Student: The target is the HTH-type transcriptional regulator and antitoxin HigA from Ferrimonas sediminicola: MKHMNTESITTLESAIEQFPFICEIRTPEEHEKALILMDQLTDDYDVNLAIIDILWPTIERYEKSAPELTKFNDELAKLNRGIE

The starting nanobody, numbered sequentially, is: QVQLVESGGGLVQAGGSLRLSCAASGRTRAANYMGWFRQAPGKEREFVAAIDRSGGDTYYADSVKGRFTISRDNAKNTVYLQMNSLKPEDTAVYYCAAAYTMYRLRVDPEKIKYWGQGTQVTVSS

Computed backbone of the complex, before any changes:
Amino acid sequence: MKHMNTESITTLESAIEQFPFICEIRTPEEHEKALILMDQLTDDYDVNLAIIDILWPTIERYEKSAPELTKFNDELAKLNRGIE
Amino acid sequence: QVQLVESGGGLVQAGGSLRLSCAASGRTRAANYMGWFRQAPGKEREFVAAIDRSGGDTYYADSVKGRFTISRDNAKNTVYLQMNSLKPEDTAVYYCAAAYTMYRLRVDPEKIKYWGQGTQVTVSS
């Protein structure tokens, strides 16, 4: 593999700018966009596997730590059998 | 694409036990969380239990906690629901589901794409 050409790098940068939440979700609005995108990607799972593998951990990371999901995460902890 | 196939339903007397299985095939990454729902006649489908891919986290509805145990065999891509101390109230069609996160299972179950066909559990008094 030689150097990646400038056009390929520019294309990757443009895609990241259009979908900044793929690597990190920062707001509830980005979370909703990520869920919509995941729904679309799973319509053709084989073609989109590489993106799916990046996006689902990003979604899970946000859902486990997001301030507006504190009640949801507290309720999940009550459902978890780990201490009973 | 993930395909889910349930088995193990049947008729059992109250106080008895039953073990449900859900075999997953295809793209098993879509089954990062697998769970069970149930729907009794005339009622809404309700969450029963769920397990993460590692098997380290398990989740149970209050109505089944202490009686049901969810477990996972990743070598077979199969999830089990061991149901003990069964009550007539447990009578329902039990559905296996798979999702990427617990948020999908608990908050947006209507958007879950991967469901099994359902297996009937009937508990007689």

Tutor: Every structure and outcome here is a computer prediction, not a laboratory measurement.

Student: If a design with Y33R, R53V, T101K and R104F were built, would it bind better than the starting nanobody?

Tutor: Probably not; it is predicted to fall far short, with no reliable pose. Originally, the binder's Tyr33 and Thr101 hydrogen-bond to the target's Glu60 and Glu63, Arg104 forms a salt bridge with Asp39, and Arg53 grazes Trp56. Disturbing these polar contacts together may be the problem. The starting sequence remains the baseline.

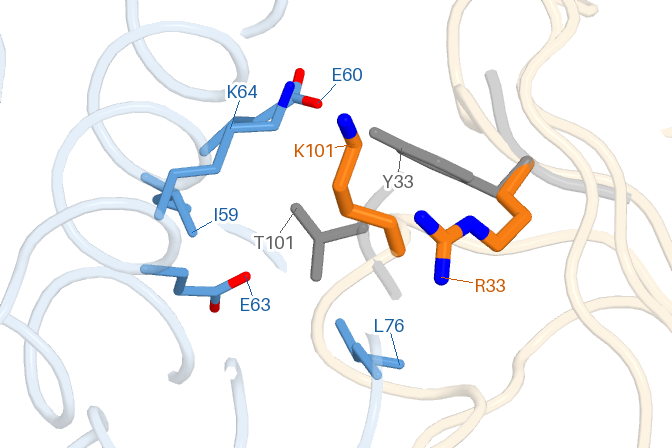
T101K and Y33R near target Glu60 and Glu63, overlaid on the earlier pose, with old side chains gray, new ones orange and target residues blue. Each close-up shows one of several predicted models, with close polar atoms joined by dashes; only those that persist from model to model count as bonds in the text.

Student: Is R106Y likely to strengthen binding?

Tutor: Yes, likely. In CDR3, Arg106 lies against the target's Phe72 and Leu79; tyrosine keeps those contacts and reaches Glu75. An aromatic ring plausibly suits this greasy patch better than a charged group. Binder Arg29 also gains contact with target Tyr45. This becomes the baseline.

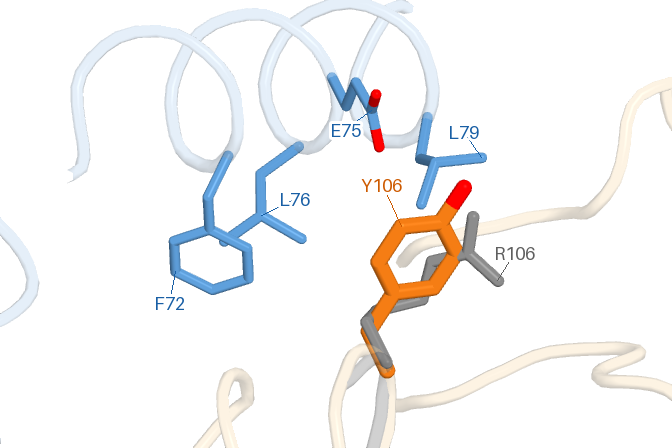
R106Y beside target Phe72, Glu75 and Leu79.

Student: Is binding impaired by R27W, Y100L, T101R and Y103N together?

Tutor: Yes, the prediction is weaker binding, so we drop them. The binder's Tyr103 nestles among target His31, Leu35, Glu63, Leu69 and Phe72, whereas asparagine reaches only Phe72. Trp27 trades a salt bridge with target Asp46 for contact with Tyr45, and Leu100 exchanges Trp56 for Thr42. Arg101's new salt bridge to target Glu63 evidently cannot compensate.

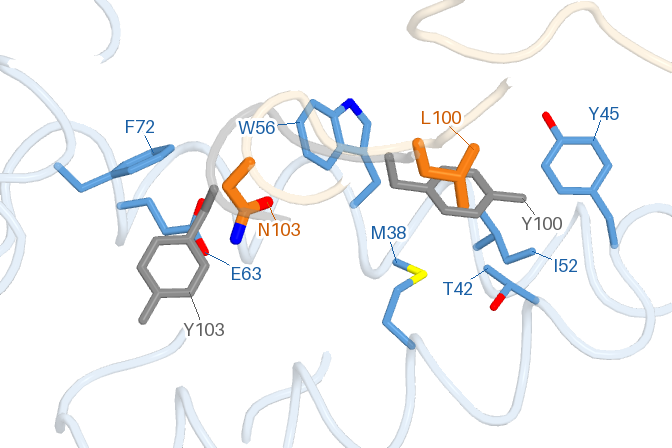
Y100L and Y103N with target Met38, Thr42, Trp56, Glu63 and Phe72.

Student: Is the I112F design a weaker or stronger partner?

Tutor: Apparently neither, in the model. Ile112 in CDR3 has no stable contact, while phenylalanine reaches the target's Ile36 and Asp39. However, the neighboring binder Lys113 loses its hydrogen bonds to Asp39 and Thr42, so gains and losses may cancel. We keep isoleucine.

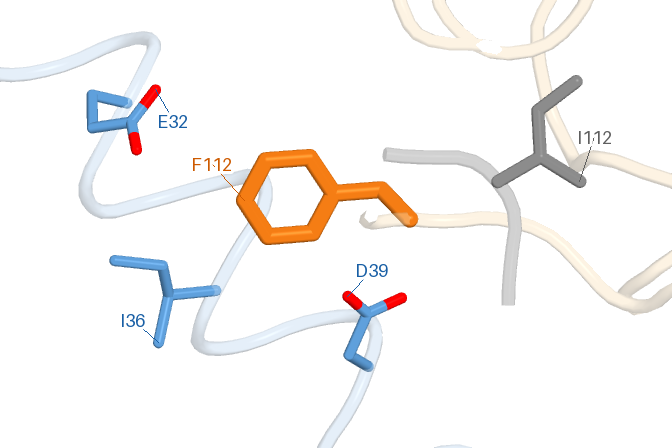
I112F near target Glu32, Ile36 and Asp39, with the old binder overlaid on the new pose.

Student: After T28L, does binding go down?

Tutor: No, it is expected to stay level. Neither threonine nor leucine at this CDR1 position holds a contact with the target, so the added hydrophobic bulk probably has nothing to bury against. Thr28 stays.

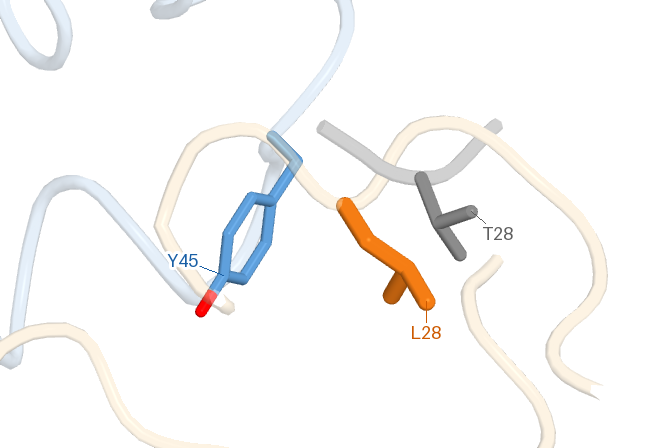
T28L with target Tyr45.

Student: Would a design with A30Y, N32D, Y103T and R104T beat the baseline?

Tutor: Probably not; it ranks far lower, and no dependable pose emerges. The mutations remove the binder's Tyr103 ring and Arg104's bridge to target Asp39. They also replace Asn32, which rests on target Trp56, with an acid facing an acidic protein, and enlarge Ala30 beside target Tyr45. Any of these could contribute, and none is kept.

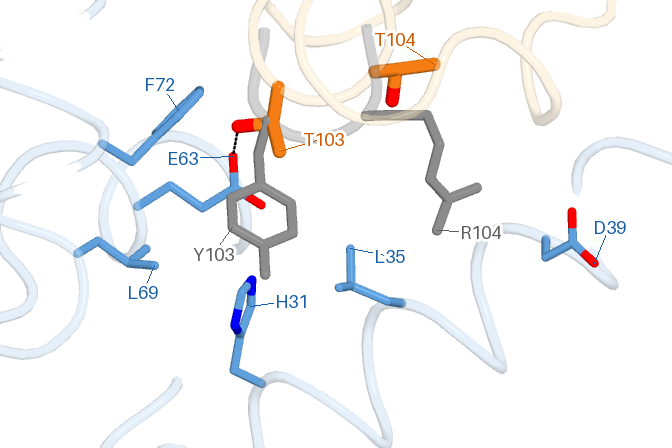
Y103T and R104T with target His31, Leu35, Asp39, Glu63, Leu69 and Phe72.

Student: Is T58A likely to improve binding?

Tutor: No, it is probably neutral. In this baseline, CDR2's Thr58 only brushes the target's Leu79 and Asn80. Alanine makes a backbone-to-backbone hydrogen bond with Arg81, which needs no particular side chain. We retain threonine.

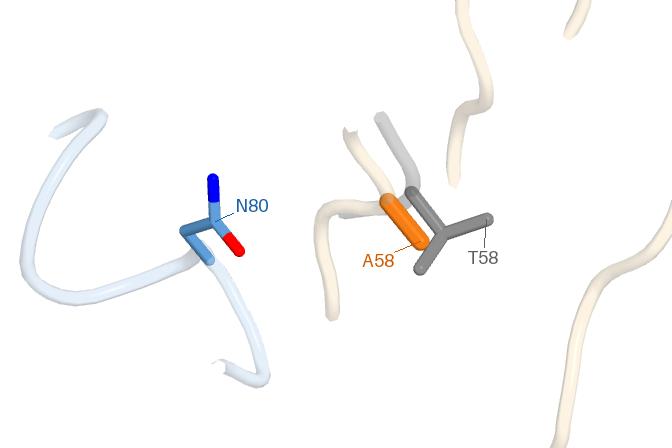
T58A near target Asn80.

Student: Does Y59W impair binding?

Tutor: Not at all; predicted binding is enhanced. Tyrosine and tryptophan at this CDR2 position both lie against the target's Leu76, Leu79 and Asn80. Unchanged partners leave the gain unexplained, although the larger ring may cover the leucines more fully. Trp59 joins Tyr106 in the baseline.

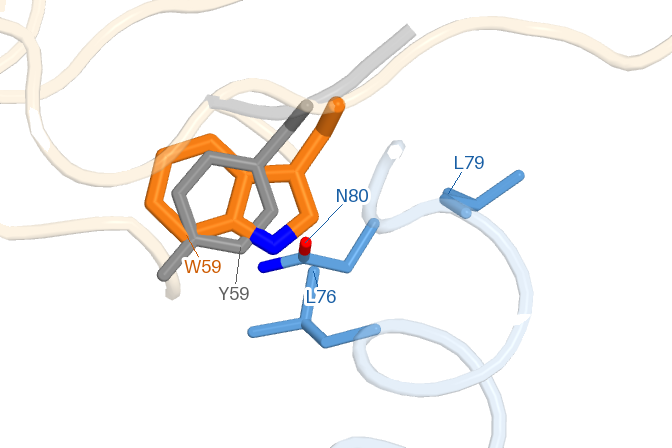
Y59W against target Leu76, Leu79 and Asn80.

Student: Does Y100H make a weaker or stronger partner?

Tutor: Neither, the prediction suggests. CDR3's Tyr100 touches the target's Met38 and Trp56. Histidine keeps Met38, reaches Thr42, and hydrogen-bonds to Asp39 and, through backbone, to Trp56. Elsewhere, binder Arg104 gains a salt bridge to Glu32, but Arg29 loses one to Asp53. A smaller polar ring seems acceptable without being an advance, so Tyr100 stays.

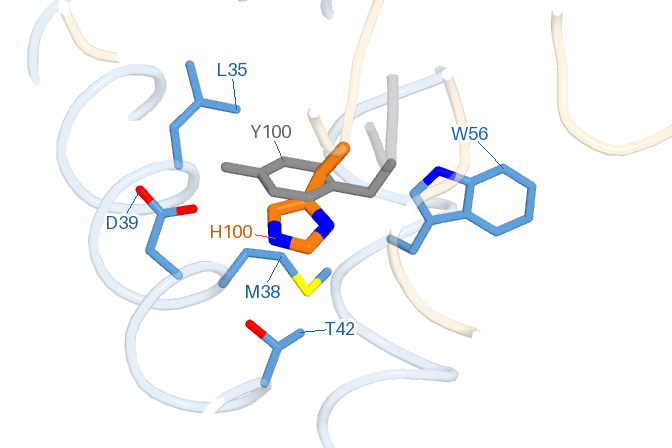
Y100H among target Leu35, Met38, Asp39, Thr42 and Trp56.

Student: With K113N, does binding drop?

Tutor: Yes, it drops in the prediction. Lys113 in CDR3 forms a salt bridge with the target's Asp43 and hydrogen-bonds to Thr42 and the Asp39 backbone. Asparagine merely skims Asp39, and binder Tyr100 loses touch with Trp56. This acidic site appears to need lysine's reach and charge, so we keep it.

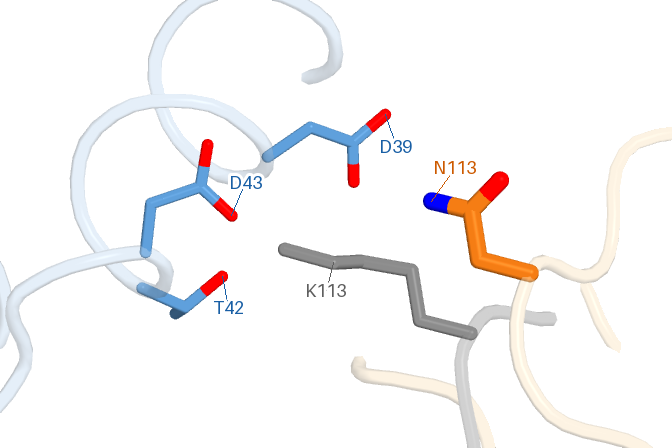
K113N near target Asp39, Thr42 and Asp43.

Student: If T28S were built, would it outdo the baseline?

Tutor: Probably not; they are predicted to be even. Serine, like threonine and leucine here, makes no lasting contact with the target, so this side chain seems to matter little. The baseline stands.

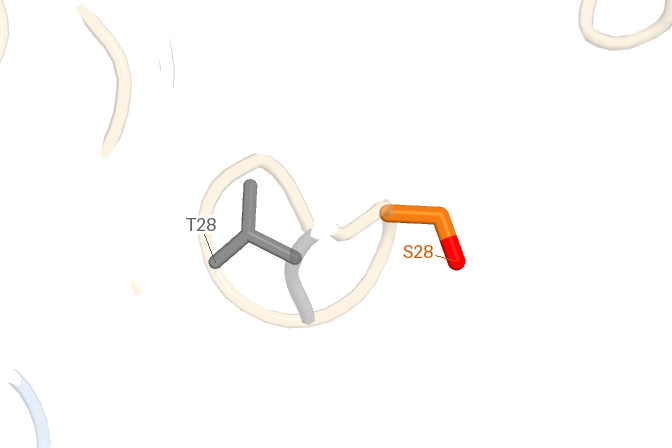
T28S, with the old binder overlaid on the new pose and no target residue close enough to draw.

Student: Are T28A, R29G, T58I and Y103Q likely to strengthen binding?

Tutor: No, they probably weaken it greatly, and we discard them. The pose shifts. Gly29 gives up arginine's contacts with target Tyr45 and Asp53, and Ile58 loses the backbone bond to Arg81. Gln103 still touches target His31 and Leu35 but leaves Leu69 and Phe72, while Ala28 remains out of contact. The blame cannot be assigned to one mutation.

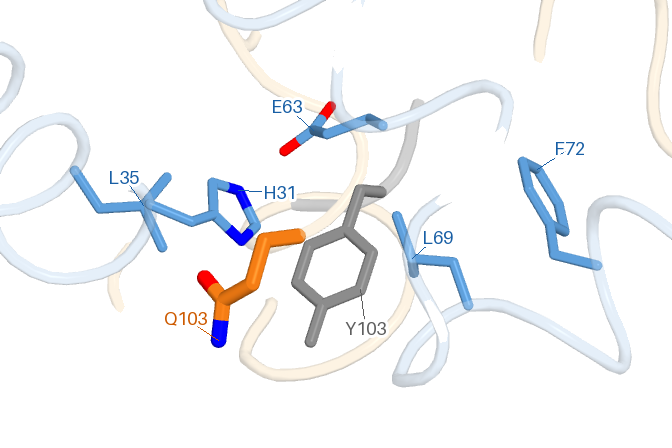
Y103Q with target His31, Leu35, Glu63, Leu69 and Phe72.

Student: Is binding impaired by T58V?

Tutor: No, modelled binding is preserved. Thr58's backbone bond to the target's Arg81 gives way to a backbone bond from valine to Asn80. As with alanine, the hydroxyl seems dispensable. With no gain, Thr58 stays.

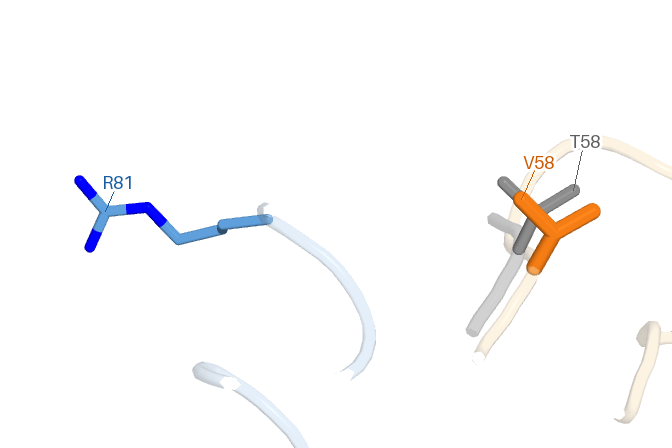
T58V near target Arg81.

Student: Is a design with A30N, Y100Q, R104Q and K113E a weaker or stronger partner?

Tutor: Much weaker, it appears from the model, and the pose moves. Gln104 loses the salt bridge to target Asp39, and Glu113 puts a negative charge beside that same acid, which likely repels it. Gln100 loses target Trp56. New hydrogen bonds from Asn30 to target Tyr45 and from Gln100 to the Leu35 backbone do not rescue the design, so the baseline holds.

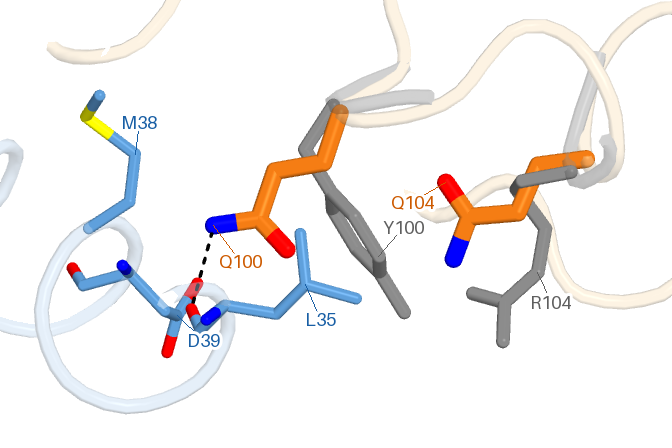
Y100Q and R104Q near target Leu35, Met38 and Asp39, with the old binder overlaid on the new pose.

Student: After A31L, N32R, D57S and P109T, does binding go down?

Tutor: No, it is predicted to go up instead. In CDR1, Arg32 keeps asparagine's contact with the target's Trp56 and adds a salt bridge to Glu60. Ser57 gives up aspartate's hydrogen bond to Asn80, but binder Gly56 and Thr58 gain backbone bonds along the target's tail, at Asn80, Gly82 and Glu84. Positions 31 and 109 make no stable contact before or after. The added bridge and closer tail pairing are plausible causes, though neither is isolated. All four mutations enter the baseline.

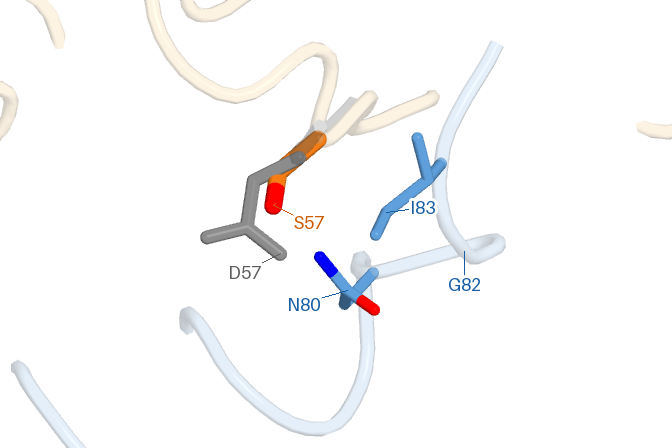
D57S near target Asn80, Gly82 and Ile83.

Student: Would a design with I51D, G56R, T101E and Y103R beat the baseline?

Tutor: Probably not; it is expected to fall far short and has no trustworthy pose. The binder's Ile51 and Gly56 meet target Glu84, and Thr101 bonds to Glu63, so Asp51 and Glu101 would set acids against acids. Arg103 would put a charge in tyrosine's largely hydrophobic pocket, and Arg56 might disturb the backbone pairing. None is kept.

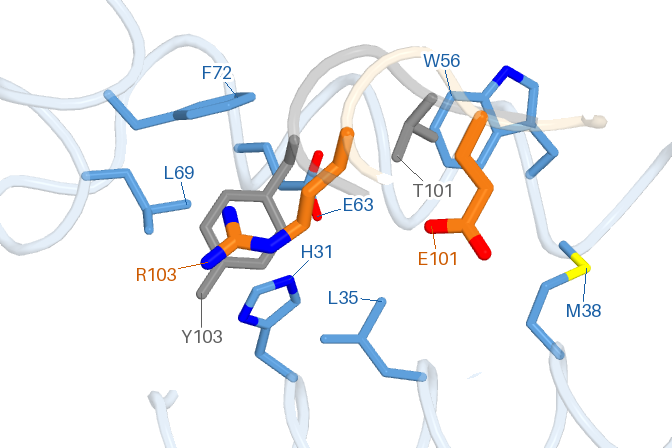
Y103R and T101E with target His31, Leu35, Glu63, Leu69 and Phe72.

Student: Which design comes out best overall?

Tutor: The one carrying A31L, N32R, D57S, Y59W, R106Y and P109T. It is predicted to bind far better than the start, with moderate confidence in its interface: QVQLVESGGGLVQAGGSLRLSCAASGRTRALRYMGWFRQAPGKEREFVAAIDRSGGSTWYADSVKGRFTISRDNAKNTVYLQMNSLKPEDTAVYYCAAAYTMYRLYVDTEKIKYWGQGTQVTVSS

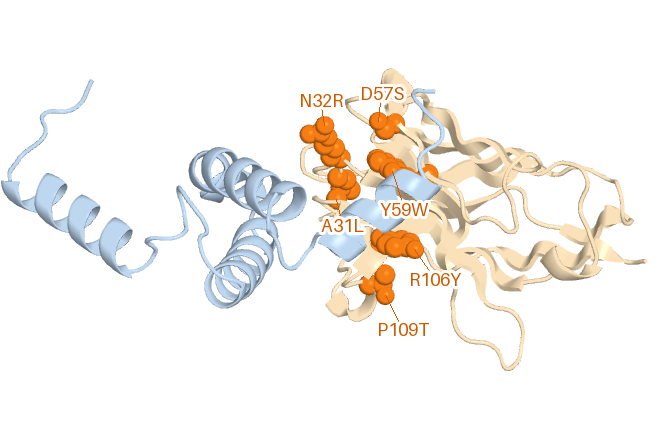
The final complex, with the target pale blue, the binder pale orange and side chains that differ from the start as orange spheres.

Student: What does this target want from a binder?

Tutor: The predictions favor aromatic rings on its hydrophobic patches: Trp59 on the target's Leu76 and Leu79, Tyr106 on Phe72 and Leu79, and Tyr103 between Leu35, Leu69 and Phe72. Every design replacing Tyr103 fares worse, though each carries other mutations. Binder position 100, by Met38 and Trp56, accepts tyrosine or histidine.

Around those rings, they favor positive charges facing the target's acids: Lys113 at Asp43, which has the most direct support, Arg104 at Asp39, Arg32 at Glu60 and Arg27 at Asp46. The binder's Tyr33 and Thr101 supply hydrogen bonds to Glu60 and Glu63, while the backbone from Gly56 to Tyr60 pairs with the target's tail.

They argue against shortening Lys113, giving up the Tyr103 ring or placing acids opposite the target's acids, and they offer little reward for changing position 28 or 58 alone.